# Editing a nanobody against a bacterial plasmid stabilization protein

The target was a bacterial plasmid stabilization protein. Its binding site spanned helices, strands and loops, mixing hydrophobic side chains with charged ones.

Target sequence: MAWQLAVDPSAQKQLRRFPQKDIERIRLGLQSLANNPFIGDMQKMKGEESIWRRRVGSYRIKYELYISERTVYVYEIKRRGSNTY

Starting nanobody (VHH): QVQLQESGGGLVQAGGSLRLSCAASGQTSSIEAMGWFRQAPGKEREFVALIFRSDGGTYYADSVQGRFTISRDNAETTVYLQMNSLKPEDTAVYYCAAFPKPPPGGRRQYLYWGQGTQVTVSS

Computed backbone of the complex, before any changes:
């Protein structure tokens, strides 16, 4: 069962600035998360909260899960080791 | 508010089977999904399987697909992991996890964890 995928506007803006080849690879990675969002790595942040991450090549996708809505909310897409706006 | 207790771990030879159980207690009505993660020594905790409360839908890690089956009892407070065709690489501490409904205010997803049960698969 596929999940709904939502991408934060700031992450959409970041995505549009990457090279076209990388955009396509990232989009395939996002589709994989919509098929099974648990393939990412979970990191504990504070208290009981958890952050999910998925690496796609040199990029890192950070997302949250809304279980009852079966929604993957992607709030950050960044190139590893880069300082970008 | 939710306590999870795993059982069923042990030592088994490669090719064998084990069945893990996880009983939830406390405020279980808030649980929207339950599942299993595992952690081998020196490795990060990884997803194994999950079952949704709402429709019984299931998800599996690729490494266990076709070999492991997650299920639940009629009361939906106990989940089981049937592990078949076990391999030495399945050796790990297996943790039960519960995904509760987030509190009001849009909090990020959090999990309740059990204490873990050891599964050791000898060659």
């Amino acid at each position: 069962m596929a999940w709904q995928l939502a991408v934060d506007p700031s992450a959409q803006k970041q995505l549009r600035r990457f090279p076209q080849k990388d955009i396509e690879r990232i989009r395939l990675g996002l589709q994989s998360l919509a098929n099974n969002p648990f393939i990412g790595d979970m990191q504990k942040m504070k208290g009981e909260e958890s952050i999910w991450r998925r690496r796609v090549g040199s990029y890192r996708i950070k997302y949250e899960l809304y279980i009852s809505e079966r929604t993957v909310y992607v709030y950050e897409i960044k190139r590893r080791g880069s300082n970008t706006y | 508010q939710v306590q999870l207790q795993e059982s069923g771990g042990g030592l088994v030879q490669a090719g064998g089977s084990l069945r893990l159980s996880c009983a939830a207690s406390g405020q279980t009505s808030s649980i929207e999904a339950m599942g299993w993660f595992r952690q081998a020594p020196g490795k990060e905790r990884e997803f194994v399987a999950l079952i949704f409360r709402s429709d019984g839908g299931t998800y599996y890690a690729d490494s266990v697909q076709g070999r492991f089956t997650i299920s639940r009892d009629n009361a939906e407070t106990t989940v089981y992991l049937q592990m078949n065709s076990l391999k030495p690489e399945d050796t790990a501490v297996y943790y039960c996890a519960a995904f509760p409904k987030p509190p009001p205010g849009g909090r990020r997803q959090y999990l309740y964890w059990g204490q873990g049960t050891q599964v050791t698969v000898s060659s």

Nothing was measured: all structures and outcomes here came from computational prediction. Numbering runs sequentially along each chain and follows no antibody scheme.

In the starting model, the binder's CDR2 lay by target W3, F38 and R70, its CDR3 ran along the strand containing target S50, and its framework also reached the site. Each mutant was built on, and compared with, the baseline, meaning the best design up to that point.

## F99Y

A note on F99Y in CDR3: predicted binding stayed put. Phenylalanine had rested against target F38 and I67, while tyrosine kept only I67. Binder Q109 also lost its backbone hydrogen bond to target S50 and met target Y66. The extra hydroxyl offered no evident advantage, so F99 stayed.

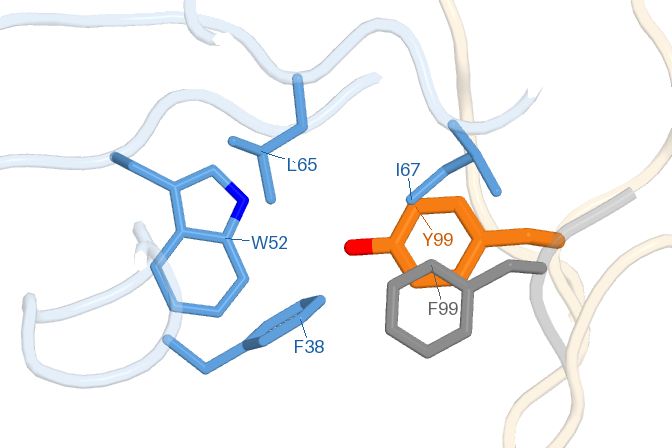
F99Y, with the old side chain in gray, the new one in orange, and target F38, W52, L65 and I67 in blue. Dashes in these pictures mark polar contacts in a single prediction; the discussion ignores those that don't recur across predictions.

## F99T

Following F99T, the complex showed essentially unchanged predicted binding. The smaller threonine touched target I67 and S68 instead of F38 and I67, and the pose shifted. Binder E32 lost its hydrogen bonds to target S68, while binder D62 reached target I39 and G40, perhaps compensating. The edit was not kept.

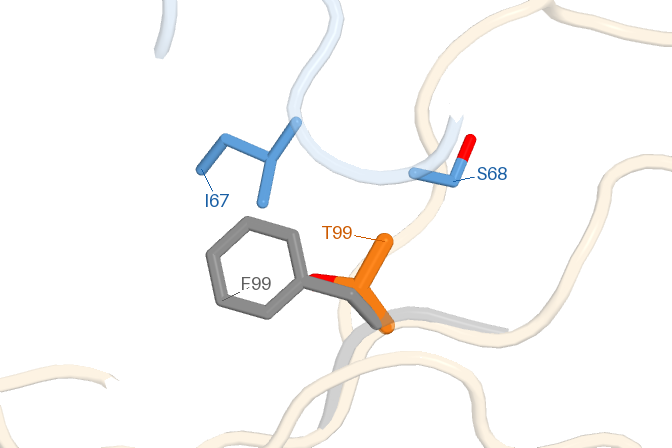
F99T beside target I67 and S68, with the old binder laid onto the new pose.

## R108Y

The predicted affinity of R108Y, set against the baseline, came out even. This CDR3 arginine had leaned on target I51, and tyrosine added target M45 and E49. Elsewhere, binder Y59 traded its hydrogen bonds to target M1 and W3 for one to N35. Broader packing brought no net gain, and R108 remained.

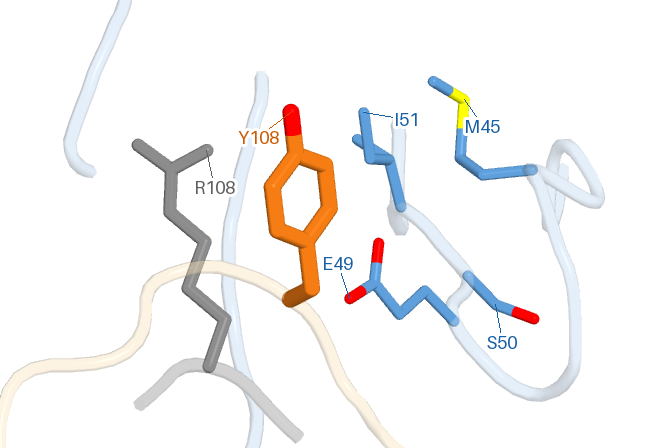
R108Y among target M45, E49, S50 and I51, with the old binder superimposed on the new pose.

## L50Q

The modelled interaction suffered with L50Q. Leucine in CDR2 had sat against target F38, whereas the glutamine mutant could not be placed reliably. A polar amide is plausibly a poor partner for that ring, though there were no dependable new contacts to check. Leucine stayed.

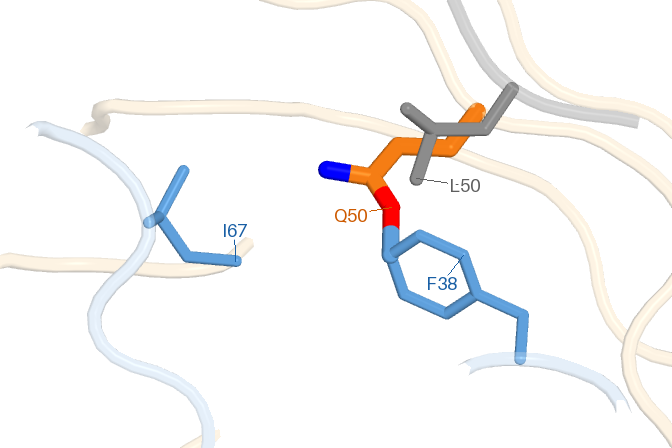
L50Q near target F38 and I67.

## Y110R

With Y110R, the model suggested that the binder might well hold the target more avidly. The CDR3 tyrosine had lain against target E48, while arginine hydrogen-bonded to the backbone of target G47. A flexible side chain may have suited this loop better than a rigid ring. This mutant became the baseline.

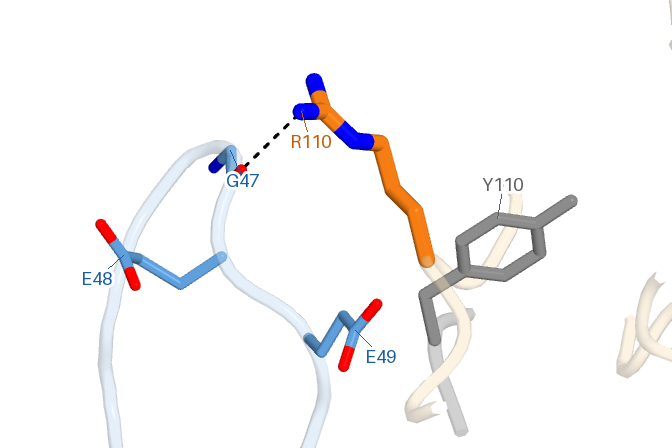
Y110R alongside target G47, E48 and E49.

## R107L

As for R107L, computed binding held steady. Arginine in CDR3 had only grazed target E49, and leucine settled against target Y66 while binder R108 formed a salt bridge with target E49. These new contacts did not translate into an advantage, so the edit was left behind.

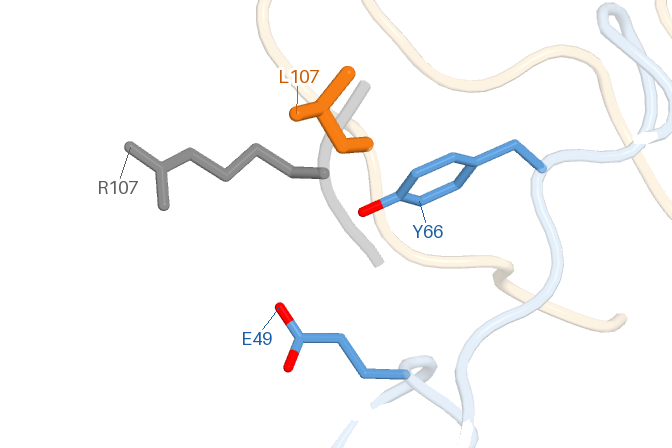
R107L with target E49 and Y66.

## Y59I

After Y59I, the complex was predicted to bind about as before. Isoleucine gave up the CDR2 tyrosine's hydrogen bonds to target W3 and the M1 backbone, but preserved its packing against target W3 and F38. That suggested hydrophobic contact mattered more here than the hydroxyl. The baseline kept Y59.

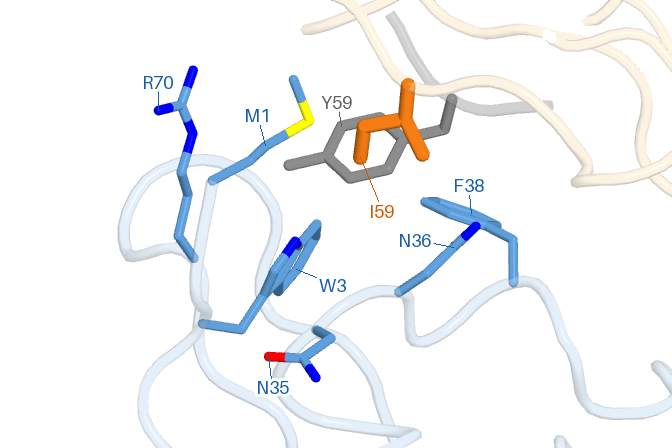
Y59I amid target M1, W3, N35, N36, F38 and R70.

## L50P

In predicted affinity, L50P came out behind the baseline. Proline still touched target F38, as leucine had, and new contacts appeared elsewhere, so contacts alone did not explain the drop. Proline restricts the backbone and lacks an amide hydrogen, which may have strained the start of CDR2. It was discarded.

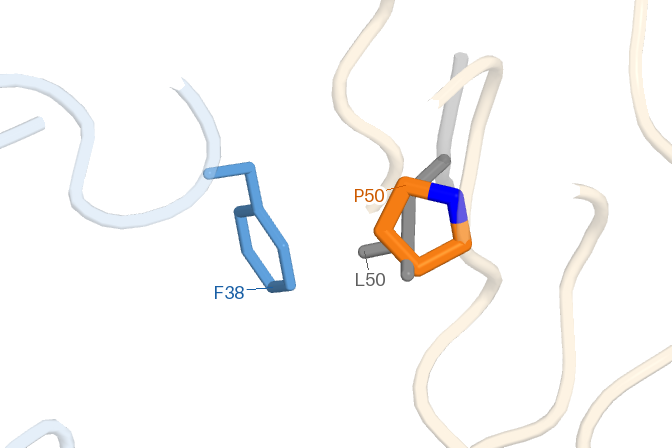
L50P next to target F38.

## S54W

The computed interaction between the target and S54W weakened. The CDR2 serine had hydrogen-bonded to target R70, while tryptophan merely brushed target S68. The large ring apparently sacrificed a useful polar contact without finding a surface to cover, so serine was retained.

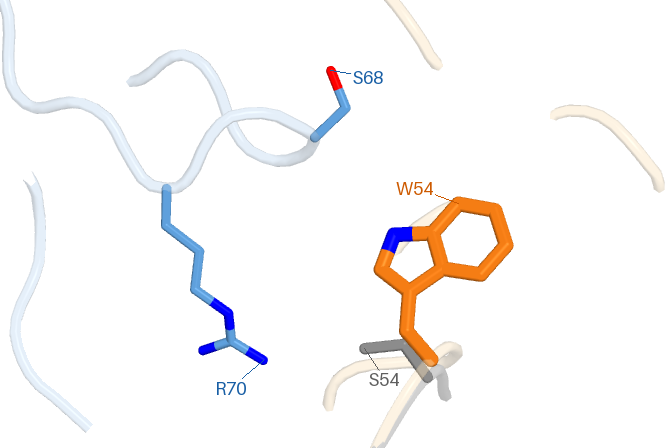
S54W near target S68 and R70.

## F52L

With F52L, the binder was expected to grip the target more tightly. Phenylalanine in CDR2 had contacted target W3, I67 and R70, and leucine kept only R70. Meanwhile binder E32 reached target I67 and binder F99 reached target W52, although some other contacts were lost. The smaller side chain may have let its neighbours settle better. F52L joined Y110R in the baseline.

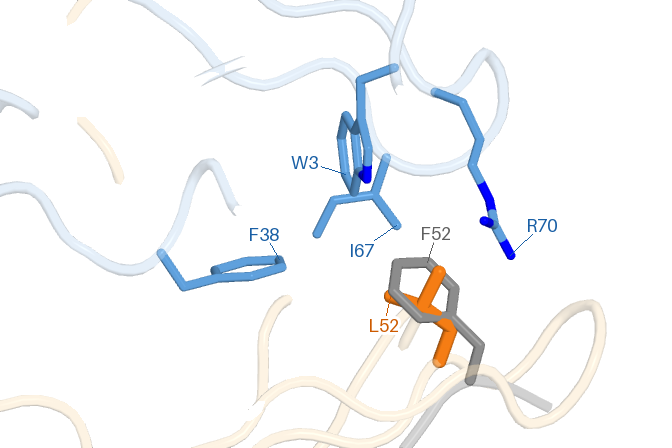
F52L among target W3, F38, I67 and R70.

## D55S

For D55S, predicted binding went down. The CDR2 aspartate had formed a salt bridge with target R70, which the shorter, neutral serine hardly reached. Losing that charge pair was the likely cost, and D55 stayed.

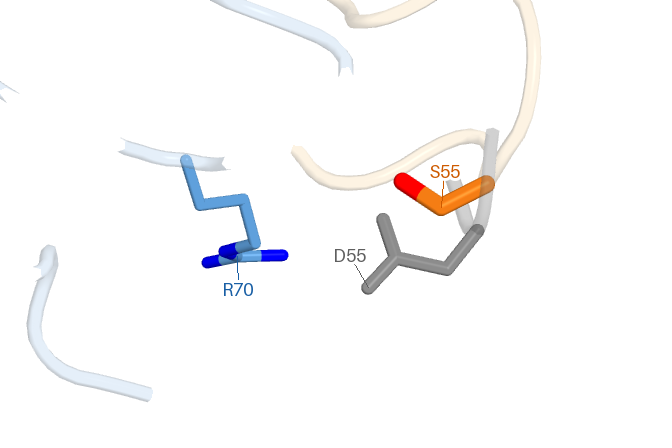
D55S beside target R70.

## R110E

Following R110E, modelled binding was about the same. In this baseline, arginine only skimmed target E48, and glutamate did likewise with target E49. Tolerance of a charge reversal suggested that the earlier Y110R gain owed little to positive charge. Arginine was carried on.

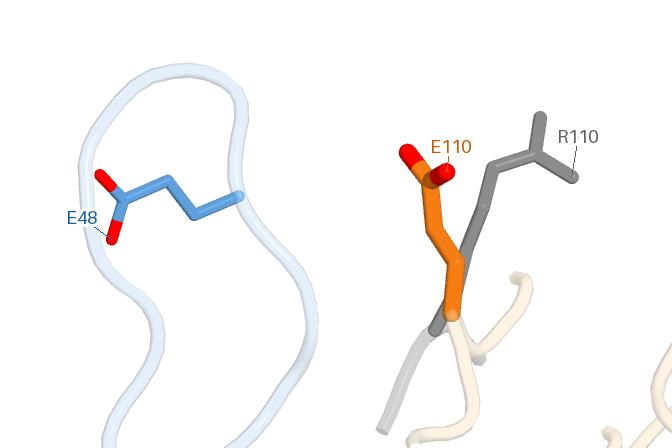
R110E near target E48.

## G106E

The expected affinity of G106E was level with the baseline. Glycine in CDR3 had been marginally in reach of target E64 and Y66, while glutamate found no lasting partner. Its side chain probably faced solvent, and the edit was not adopted.

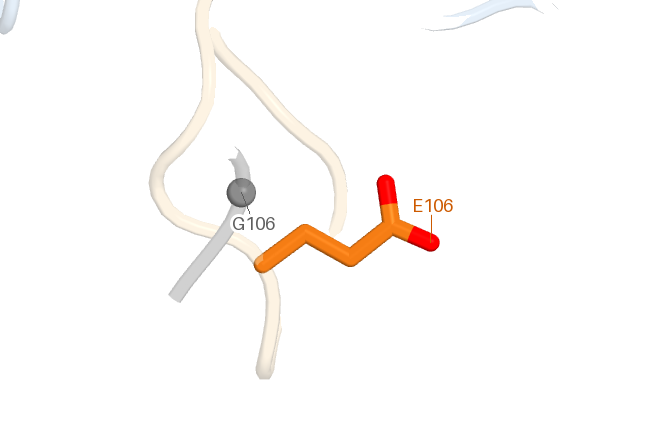
G106E, with the old binder overlaid on the new pose and no target residue near enough to draw.

## Q109E

The predicted interaction suffered with Q109E. This CDR3 glutamine had packed against target M42 and W52 and made a backbone-to-backbone hydrogen bond with target S50. Glutamate lost all of that and lay at the fringe of target E48 and E49, whose negative charges may have repelled it. Q109 was kept.

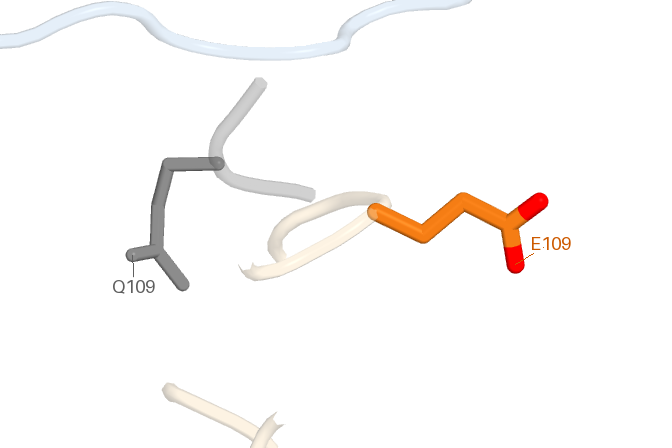
Q109E, with the old binder placed on the new pose and no target residue within drawing range.

## L111V

With L111V, the binder looked likely to bind more avidly in the model. Leucine in CDR3 had touched target M42, whereas valine made a backbone-to-backbone hydrogen bond with target E48. Binder F99 left target F38 and, along with binder W113, took up target M42. Valine's preference for an extended backbone may have helped the new pairing. L111V entered the baseline alongside F52L+Y110R.

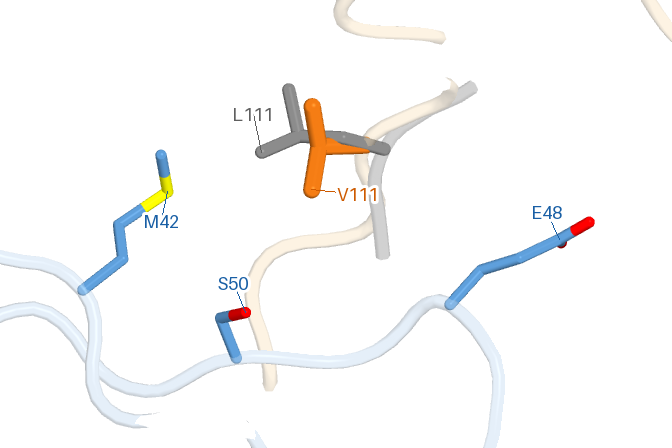
L111V with target M42, E48 and S50.

## R110M

On R110M, predicted binding scarcely moved. Methionine lay against target E48 and E49, where arginine had made only glancing contact, but binder E32 and Y59 lost hydrogen bonds to target S68 and R70 respectively. Position 110 again seemed permissive, and the baseline stood.

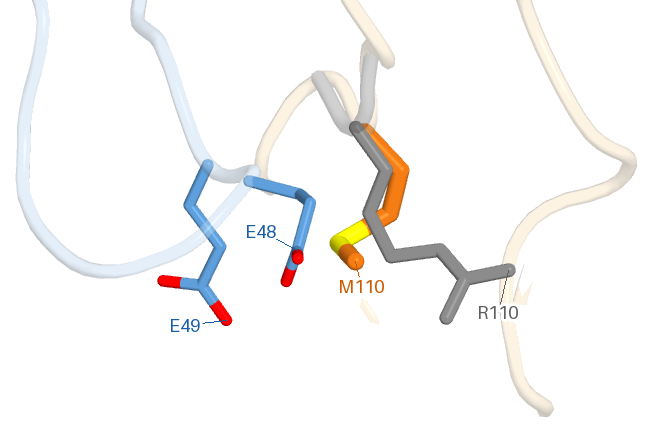
R110M beside target E48 and E49.

## Q109I

Following Q109I, the complex showed impaired predicted binding. Isoleucine retained the backbone bond to target S50 and packed against target M42, S50 and W52, but lost glutamine's hydrogen bond to W52. Binder F99 also left target I67. Together with Q109E, this suggested that a neutral polar side chain fitted best, so glutamine remained.

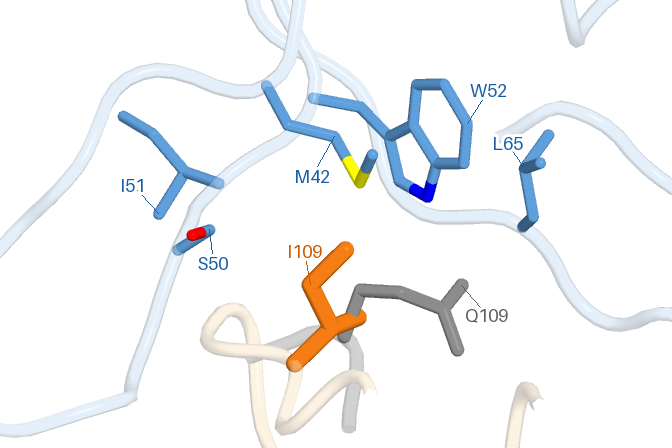
Q109I among target M42, S50, I51, W52 and L65.

## L50Y

The computed affinity of L50Y fell far behind the baseline. Tyrosine met target F38 just as leucine had, but binder Y59 and Y60 lost their contacts with target N36, and gains in CDR3 did not make up the difference. The larger, more polar ring may have displaced its neighbours. The edit was rejected.

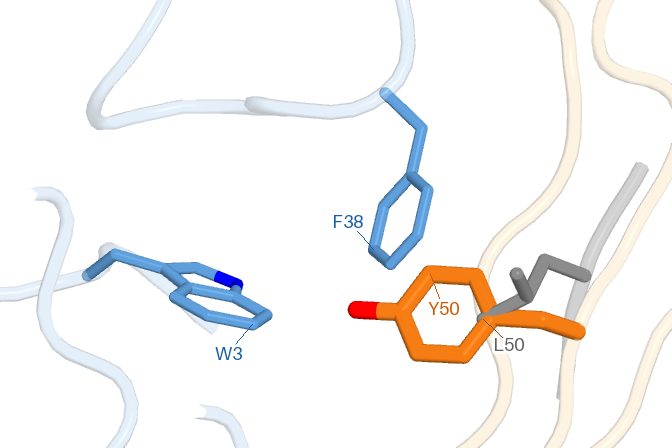
L50Y near target W3 and F38.

## R108G

The modelled interaction was poorer with R108G. Arginine now stretched across target M45, E49 and I51, while glycine only just reached target S50 and E64. Binder V111 also lost its backbone bond to target E48. Since tyrosine had been tolerated earlier, lost bulk or added flexibility seemed a likelier cause than lost charge. R108 stayed.

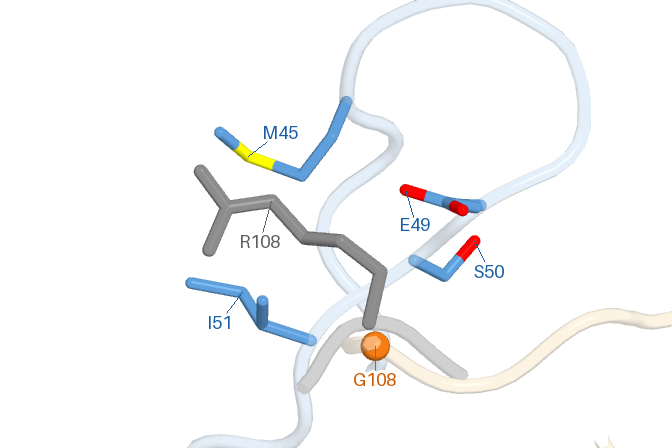
R108G alongside target M45, E49, S50 and I51.

## The final design

The best design overall was F52L+Y110R+L111V. Its predicted binding was far better than that of the starting nanobody, with moderate confidence in the modelled interface.

Final sequence: QVQLQESGGGLVQAGGSLRLSCAASGQTSSIEAMGWFRQAPGKEREFVALILRSDGGTYYADSVQGRFTISRDNAETTVYLQMNSLKPEDTAVYYCAAFPKPPPGGRRQRVYWGQGTQVTVSS

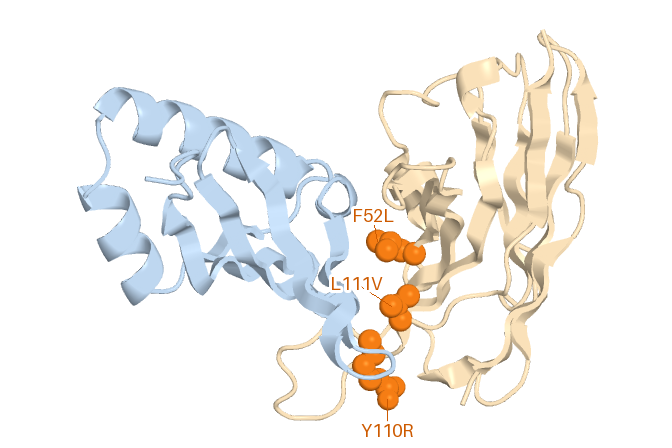
The final complex, with the target in pale blue, the binder in pale orange, and side chains that differ from the start as orange spheres.

## What this target wants from a binder

Around target F38 and R70, the predictions favored a closely fitted CDR2. Binder position 50 did best with leucine against target F38, beside the binder's framework F47, and position 52 preferred leucine to phenylalanine. Target R70 was best served by an acidic side chain at binder 55 and a small polar one at 54. Binder 59 accepted either tyrosine or isoleucine against target W3 and F38.

Along target E48 to W52, the predictions favored backbone pairing through binder Q109 and V111, with the glutamine also hydrogen-bonding to target W52. A large side chain at binder 108 covered target M45, E49 and I51, while binder F37, F99 and W113 gathered around target M42. Binder 110 did better with arginine than tyrosine, though glutamate and methionine later matched arginine. The edits tried at binder 99, 106 and 107 made little difference.

The binder edits that the predictions argued against were glutamine, proline and especially tyrosine at 50, tryptophan at 54, serine in place of the acid at 55, glycine at 108, and an acidic or purely hydrophobic side chain at 109.